# Substitutions in a nanobody against a Streptomyces DUF4097 protein

The target was a DUF4097 family beta strand repeat-containing protein from Streptomyces. The site lay across several strands and their adjoining loops, where aromatic and small side chains sat among polar and acidic ones.

Target sequence: MPTIRLIEAFVTLPAGSSLAVVTTSADTTVYGDLARLSVHSVSGDVTAQTVRVLETDTTSGDIAAETVTGELAARSVSGDVQVFSYQGDTANATTVSGDISLSATAQATGFITANSVSGDVHVTGAGHLTPRVHSVSGYALAH

Starting binder, a 113-residue nanobody: QVQLQESGGGLVQPGGSLRLSCAASGTLIESLFLGWYRQAPGKERELVASINVLGLTKYAESVEGRFTISRDNVKNTLYLQMNSLKPEDTAMYYCRDIKEKSWGQGTQVTVSS

The predicted pose of the binder on its target:
């Protein structure tokens, strides 16, 4: 029987770099400022500090970003999606059963779309916008 | 299991200062990506300041230059030093690890003349 080994990769990039990551179960954690982060994973969690363009796909991995300054495209089946400071111009977050929480700032513009089947959807700080939020059997609330 | 407890809030006059504390247990505070958040009456929670595992800090524009986030690894405690306080800083303040799914009880800061 082959031995499975744990591997951790540590990468240092200039500020404003772009990064694409594909994993099955490994978590992706990014500190500092990126121009683009693209993560595709099955169960790996995604944690980002500041990213202009965040594109993520997971099956069960959770997605958390402190700040998104341009575009958000986050999809998961059962993972949660959280953005604590959304300042961008296009956001699309979609889950089946994961919860979506997106806190917009006054700098946010354009369109915010957040959908789930059974997860709860909360978009806050978007009173100056017309966010489109929906959940089939969960709660959906926008302010 | 990580536990975080906020304290240090109170009533202060405009222009005054307060230091909030967030005591951590169950893990070393330097291993956490932590933030201070606040919620004013009738408003939603907002990020105020954060410090990542590498010690890099970020601030909301509304508090930059007036607030300082820091941690004391010996006391296992996160701090928010708030100077030049304004009435609009009145809010319940929370500390939180970015991966945490729930909020604590917070500590109230009231800036009133």
């Amino acid at each position: 029987m082959p031995t499975i080994r744990l591997i951790e990769a540590f990468v240092t990039l200039p500020a404003g770099s772009s990064l694409a990551v594909v994993t099955t179960s490994a978590d992706t954690t990014v500190y500092g400022d990126l121009a683009r982060l693209s993560v595709h994973s099955v169960s790996g969690d995604v944690t980002a500090q500041t990213v202009r363009v965040l594109e993520t796909d997971t099956t069960s991995g959770d997605i958390a970003a402190e700040t998104v300054t341009g575009e958000l495209a986050a999809r998961s089946v059962s993972g949660d999606v959280q953005v604590f400071s959304y300042q961008g111009d296009t956001a699309n977050a979609t889950t089946v059963s994961g919860d979506i929480s997106l806190s917009a700032t006054a700098q946010a513009t354009g369109f915010i779309t957040a959908n789930s089947v059974s997860g709860d959807v909360h978009v806050t700080g978007a009173g100056h916008l017309t966010p489109r939020v929906h959940s089939v059997s969960g709660y959906a609330l926008a302010h | 299991q990580v536990q975080l407890q906020e304290s240090g809030g109170g009533l202060v006059q405009p222009g005054g200062s307060l230091r909030l504390s967030c005591a951590a247990s169950g893990t070393l505070i330097e291993s956490l990506f932590l933030g201070w958040y606040r919620q004013a009456p009738g408003k939603e929670r907002e990020l105020v300041a954060s410090i990542n595992v590498l010690g890099l800090t970020k601030y909301a524009e509304s508090v930059e230059g007036r607030f300082t986030i820091s941690r004391d690894n010996v006391k296992n405690t996160l701090y928010l030093q708030m100077n030049s306080l304004k009435p609009e800083d009145t809010a319940m303040y929370y500390c939180r690890d970015i991966k945490e799914k729930s909020w604590g009880q917070g500590t109230q800061v009231t800036v009133s003349s």

All structures and outcomes described here were computed, not measured. Numbering runs sequentially along each chain and follows no antibody convention. Each variant was made from the best binder so far, called the template, and all substitutions were in the binder.

## Asn52His

Asn52, in CDR2, lay against target Tyr31 and hydrogen-bonded to target Gln49. Histidine here appeared to leave predicted affinity far lower than the template's. The variant could not be placed reliably, but the ring may have been too bulky for the space the short amide occupied.

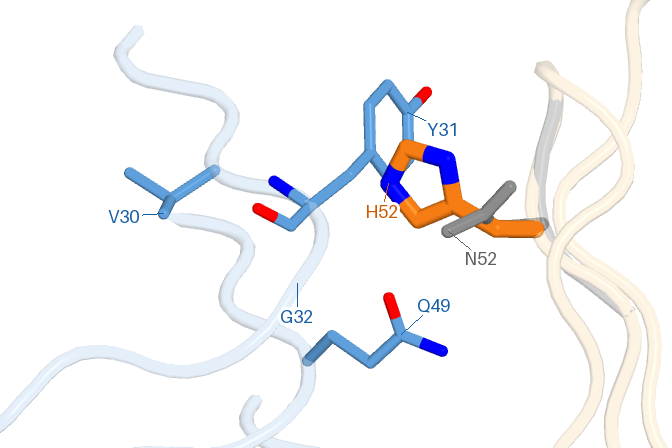
Asn52His overlaid on the template's pose near target Tyr31 and Gln49, with the old side chain gray, the new one orange and target residues blue. The close-ups each come from a single predicted structure, whose polar contacts are dashed; the text goes by what most predictions agree on, which may be fewer bonds.

## Phe33Glu, Asn52Gln and Ile98Lys

Phe33, in CDR1, touched target Tyr31, Gln49 and Glu66, and Asn52 bonded to target Gln49. Ile98, in CDR3, nestled among target Thr47, Ala64, Ala65, Glu66 and Phe84. Replacing all three gave a large predicted regression, with no dependable model of the complex. Burying new charges was probably costly, although no one substitution could be blamed.

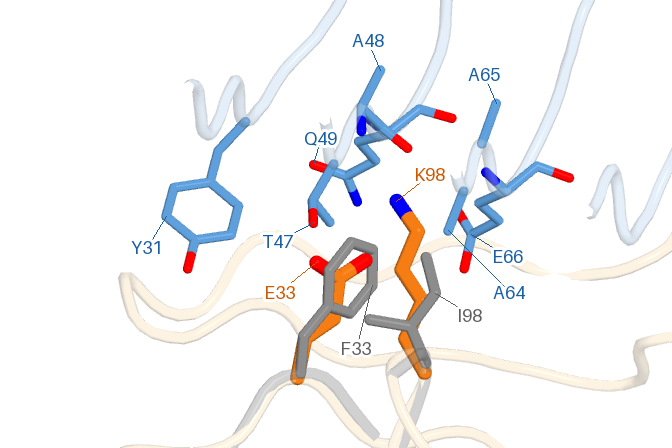
Ile98Lys and Phe33Glu overlaid on the template's pose, with target Tyr31, Thr47, Ala64 and Glu66.

## Ile98Thr

Ile98 alone was changed, in its seat between target Thr47, Ala64 and Phe84. Predicted affinity was greatly diminished, and the binding position became uncertain. Threonine keeps the beta branch but is smaller and more polar, which suggested that this patch needed a fuller hydrocarbon side chain.

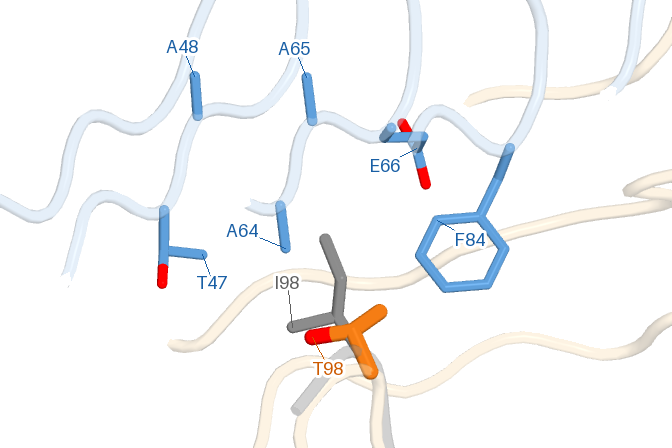
Ile98Thr overlaid on the template's pose, with target Thr47, Ala64, Ala65 and Phe84.

## Leu56Pro

Leu56, in CDR2, only grazed target Gln49. The prediction for proline was enhanced binding, and this variant became the template. Pro56 made no lasting contact with the target, so contacts did not explain the gain. Proline restricts the backbone and may have steadied the loop.

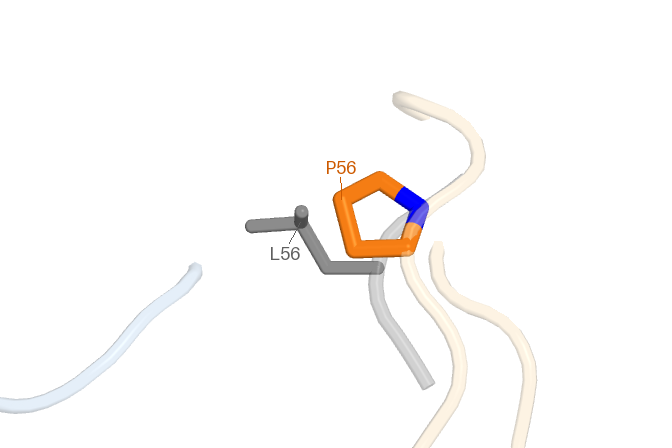
Leu56Pro, with no target residue near enough to be drawn.

## Leu32Asn, Asn52Ala and Val53Pro

Leu32, in CDR1, had no persistent target contact. Asn52 and its CDR2 neighbor Val53 both leaned on target Tyr31, and Asn52 also bonded to target Gln49. In predicted binding, the template held a large advantage over this variant. No credible complex emerged, and the three effects could not be separated from this result alone.

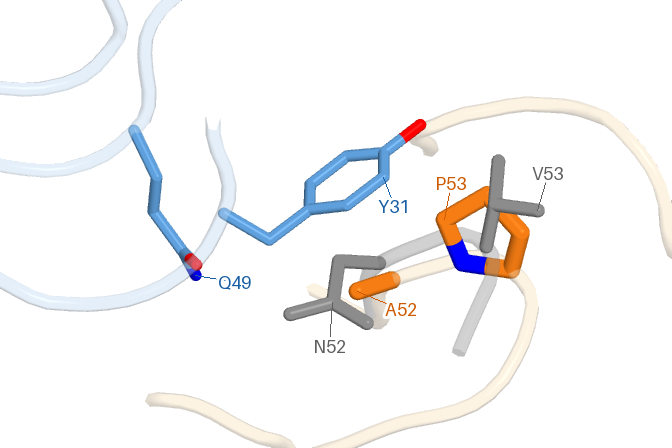
Asn52Ala and Val53Pro overlaid on the template's pose, with target Tyr31 and Gln49.

## Val53Glu, Ile98Phe and Lys101Asn

Val53 touched target Tyr31, Ile98 covered the patch around target Ala64, and Lys101, in CDR3, formed salt bridges with target Asp62 and Asp80. The substitutions seemed to leave computed affinity much lower, and the new contacts were uncertain. Phenylalanine may have fitted the patch poorly, while adding an acid and removing a lysine plausibly suited this acidic surface badly.

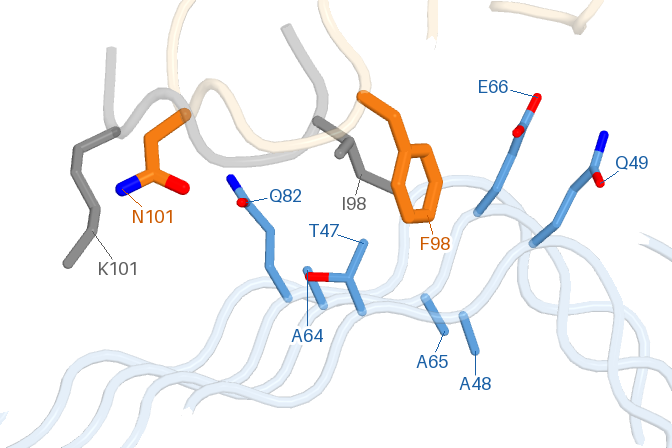
Ile98Phe and Lys101Asn, with target Thr47, Ala64, Glu66 and Gln82.

## Phe33Leu and Val53Pro

Phe33 rested on target Tyr31, Gln49 and Glu66, and Val53 on the same tyrosine. This pair was a predicted improvement and was carried forward with Pro56.

Leu33 touched target Gln49 and Glu66, while Pro53 kept the contact with target Tyr31. Elsewhere, binder Asn52 gained packing against target Gln49, and binder Lys99 against target Thr47. A smaller hydrophobic residue, a stiffer CDR2, or both may have let the surfaces settle together.

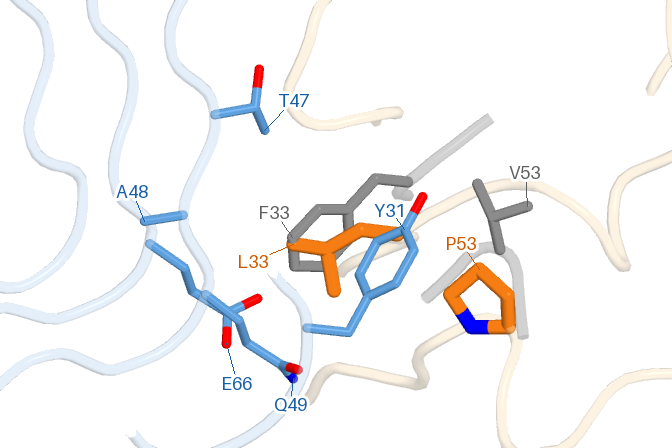
Phe33Leu and Val53Pro, with target Tyr31, Gln49 and Glu66.

## Ser31Asp and Leu33Asn

Binder Ser31, in CDR1, brushed target Tyr31, and Leu33 lay against target Gln49 and Glu66. With both replaced, predicted affinity fell steeply and the binder found no reliable position. Asparagine is close to leucine in size, so lost hydrophobicity was one possible cause, and the added negative charge another.

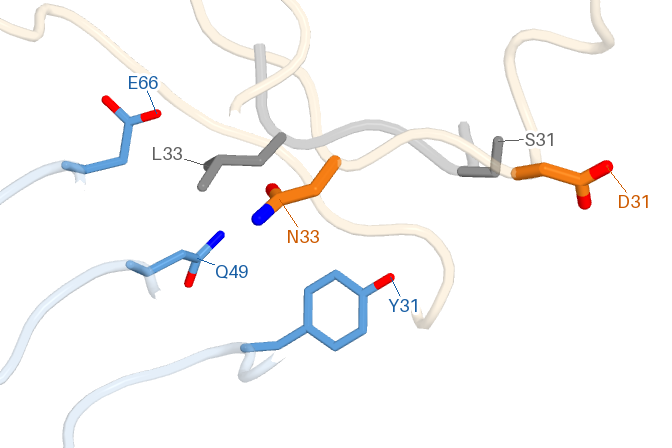
Leu33Asn and Ser31Asp, with target Tyr31, Gln49 and Glu66.

## Ser31Trp, Asn52Gln and Arg96Phe

Ser31 lay at the edge of target Tyr31, Asn52 engaged target Tyr31 and Gln49, and Arg96, in CDR3, rested on target Phe84. The prediction was sharply reduced binding, without a trustworthy structure. Glutamine keeps the amide but reaches farther, so crowding at position 52 was plausible, though either new aromatic residue could also have been responsible.

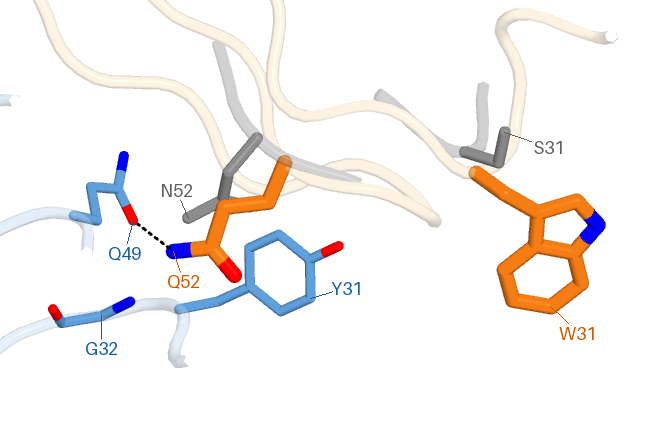
Asn52Gln and Ser31Trp, with target Tyr31, Gly32 and Gln49.

## Thr57Ile

Thr57, in CDR2, had no regular contact with the target. When isoleucine was compared with it, the advantage in predicted binding went to the template. Ile57 made no regular contact either, but binder Leu33 lost its packing against target Glu66, as did framework Glu44 against target Thr124. The effect was probably indirect, perhaps a shift in how the nanobody sat.

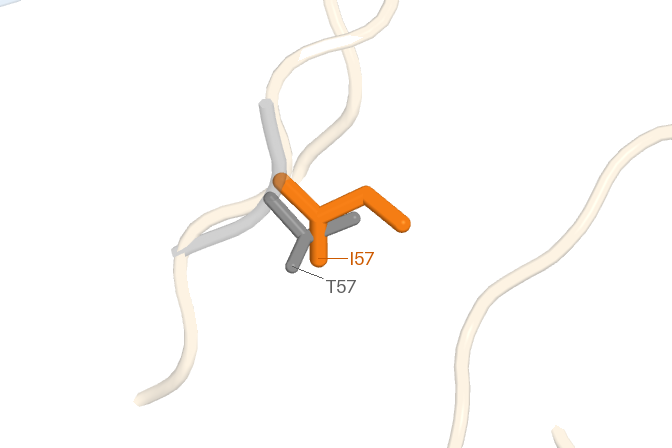
Thr57Ile, with no target residue within drawing range.

## Leu32Asn and Asn52Ala

Leu32 made no sustained target contact, whereas Asn52 touched target Tyr31 and hydrogen-bonded to target Gln49. The two substitutions appeared to leave predicted affinity far lower, with no convincing arrangement of the complex. Leu32 may have supported CDR1 from within, a role that a polar side chain would fill poorly.

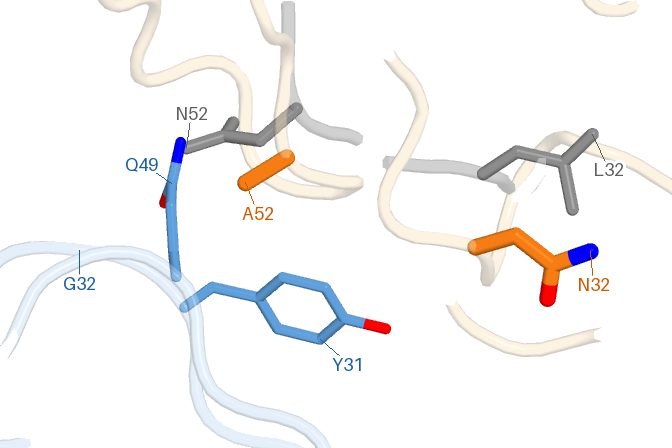
Asn52Ala and Leu32Asn, with target Tyr31, Gly32 and Gln49.

## Leu33Val and Arg96Phe

Leu33 met target Gln49 and Glu66, and Arg96 met target Phe84. The variant was a large predicted regression from the template, and its contacts could not be assigned. Valine has less reach than leucine, and phenylalanine lacks arginine's charge and flexibility. Either difference might have mattered.

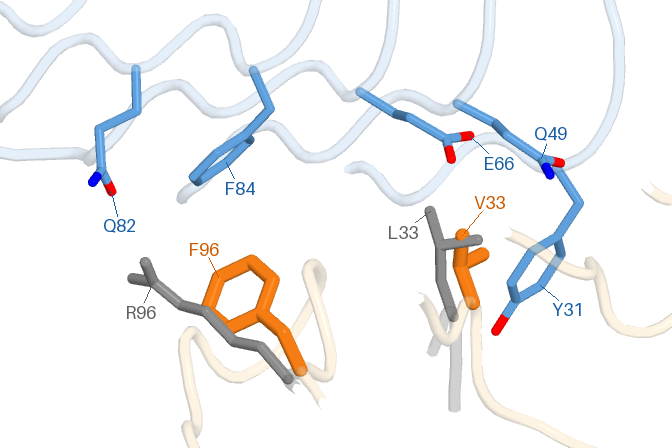
Leu33Val and Arg96Phe, with target Gln49, Glu66, Gln82 and Phe84.

## Asn52Ala

Asn52, which lay against target Tyr31 and Gln49 and hydrogen-bonded to the latter, was now shortened on its own. Predicted affinity was diminished, and the template stayed.

Ala52 touched only target Tyr31. Binder Ser50 and the backbone of binder Pro56 picked up hydrogen bonds to target Gln49, but binder Lys58 lost one to target Thr50. The new bonds apparently did not make up the difference. The loss was milder than when Leu32Asn was also present, which implicated that substitution in the larger drop.

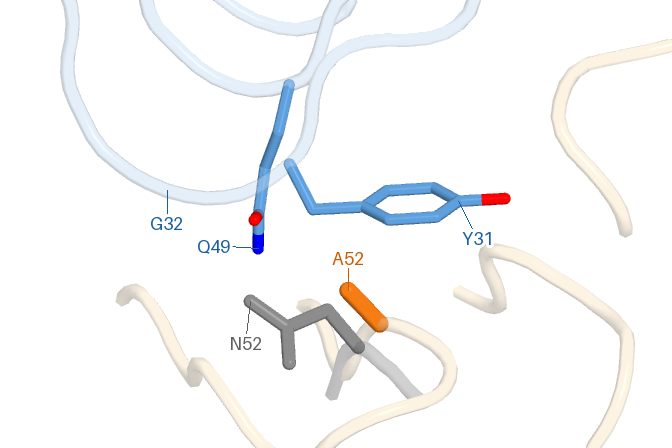
Asn52Ala, with target Tyr31, Gly32 and Gln49.

## Asn52Ala, Leu54Pro and Pro56Asn

All three positions lay in CDR2. Asn52 engaged target Tyr31 and Gln49, Leu54 skimmed that tyrosine, and Pro56 had no stable target contact. Predicted binding was roughly a tie, so the template was kept.

Ala52 and Pro54 both rested on target Tyr31, and Asn56 lightly touched target Gly32 and Gln49. Binder Glu44 lost its contact with target Gly125, and binder Lys58 its bond to target Thr50. Together, the changes at positions 54 and 56 seemed to offset the cost of Asn52Ala.

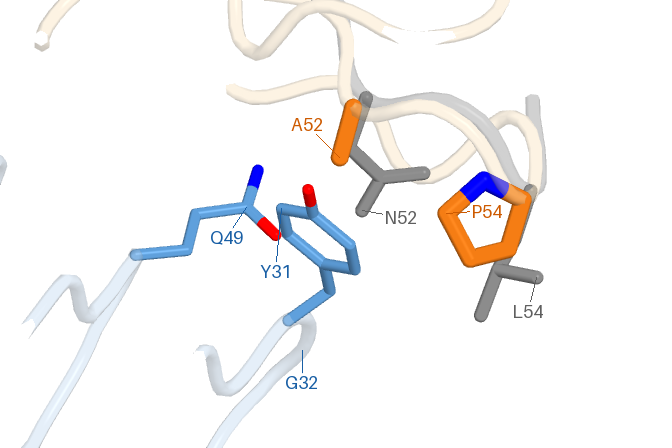
Asn52Ala and Leu54Pro, with target Tyr31, Gly32 and Gln49.

## Leu54Pro, Pro56Asn and Glu100Ala

Leu54 just reached target Tyr31, while neither Pro56 nor Glu100, in CDR3, held a target contact. These substitutions appeared to leave predicted affinity higher, and the variant became the template, with Asn56 replacing the earlier proline.

None of the new residues touched the target consistently, and binder Lys101 lost its salt bridge to target Asp80, so contacts did not account for the gain. Adjacent prolines at 53 and 54 may have shaped CDR2 favorably, and removing a glutamate may have eased repulsion from the acidic target.

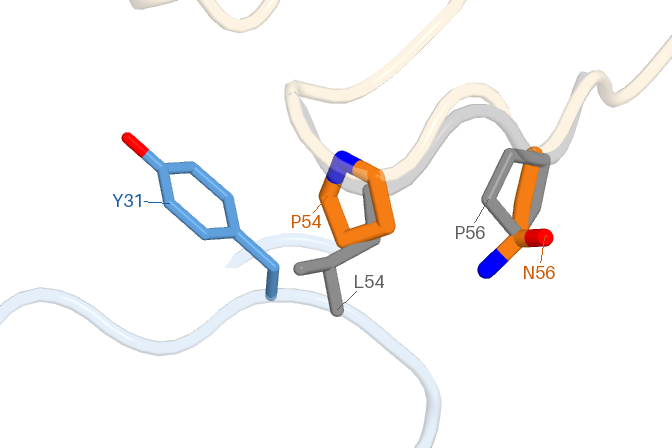
Leu54Pro and Pro56Asn, with target Tyr31.

## Ser50Thr and Arg96Gly

Ser50, in CDR2, hydrogen-bonded to target Glu66. In this template, Arg96 bonded to target Gln82 as well as lying on target Phe84. Changing both gave a severe predicted regression and no reliable complex. Glycine cannot supply arginine's side-chain contacts, and threonine's extra methyl may have disturbed the bond to the target's glutamate.

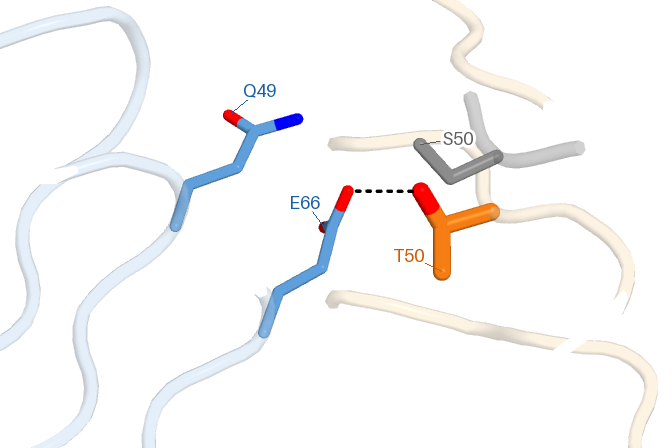
Ser50Thr, with target Gln49 and Glu66.

## Leu33Glu and Lys99Leu

Leu33 now touched target Tyr31 along with Gln49 and Glu66, and Lys99, in CDR3, touched target Thr47. Predicted affinity was greatly diminished, and the variant's placement was unresolved. Glu33 would probably be repelled by target Glu66, and losing the lysine made the binder more negative still.

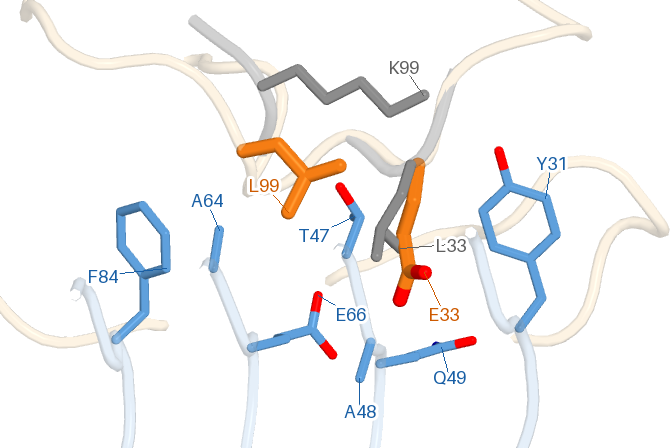
Lys99Leu and Leu33Glu overlaid on the template's pose, with target Tyr31, Thr47, Gln49 and Glu66.

## Asn52Ala on the template with Pro54, Asn56 and Ala100

Asn52 still lay against target Tyr31 and Gln49 and bonded to the glutamine. This time the prediction for alanine was essentially unchanged binding, and the template was retained.

Ala52 kept only the contact with target Tyr31, and binder Arg96 lost its bond to target Gln82. The same substitution had been costly on the previous template, so the altered CDR2 may have depended less on the asparagine's hydrogen bond.

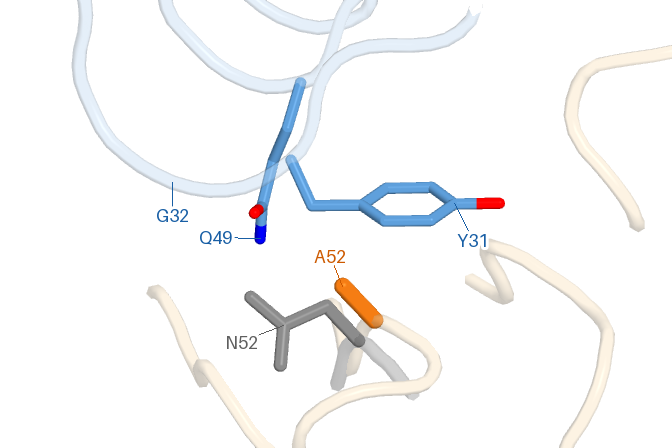
Asn52Ala, shown with target Tyr31, Gly32 and Gln49.

## The resulting design

The best design carried Phe33Leu, Val53Pro, Leu54Pro, Leu56Asn and Glu100Ala relative to the starting nanobody. It was predicted to bind far better than the start, and its interface was modelled with confidence.

Final sequence: QVQLQESGGGLVQPGGSLRLSCAASGTLIESLLLGWYRQAPGKERELVASINPPGNTKYAESVEGRFTISRDNVKNTLYLQMNSLKPEDTAMYYCRDIKAKSWGQGTQVTVSS

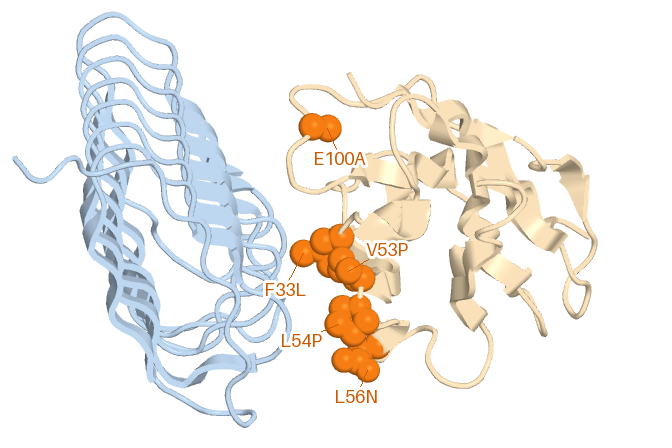
The whole final complex, with the target pale blue, the binder pale orange and side chains that differ from the start as orange spheres.

## What this target wants from a binder

The predictions favored well-fitted aliphatic side chains at the center of the interface: binder Ile98 on the patch around target Ala64 and Phe84, and binder Leu33 against target Tyr31, Gln49 and Glu66. The evidence was more direct at position 98, where threonine alone was very damaging. Position 33 was only ever changed along with others.

In CDR2, they favored a small residue at 52, either asparagine or, once Pro54 and Asn56 were present, alanine. Every gain included a new proline in this loop, which suggested that its shape mattered even where it made little contact.

Around this center, the favored design kept polar partners for the target: Ser50 for target Glu66, Lys58 for target Asp33, Lys101 for target Asp62, and Arg96 for target Gln82 and Phe84. The framework also took part, with Tyr37 and Trp103 on target Phe84, Leu47 on target Glu66, and Glu44 bonded to target His143. None of these binder residues was tested singly.

The predictions argued against a larger residue at 52, a polar one at 98, and Leu32Asn or Thr57Ile, although those last two positions made no steady target contact. With less certainty, because the substitutions came in groups, they also argued against polar residues at 33, replacing Arg96, and adding acids or removing lysines opposite this acidic site.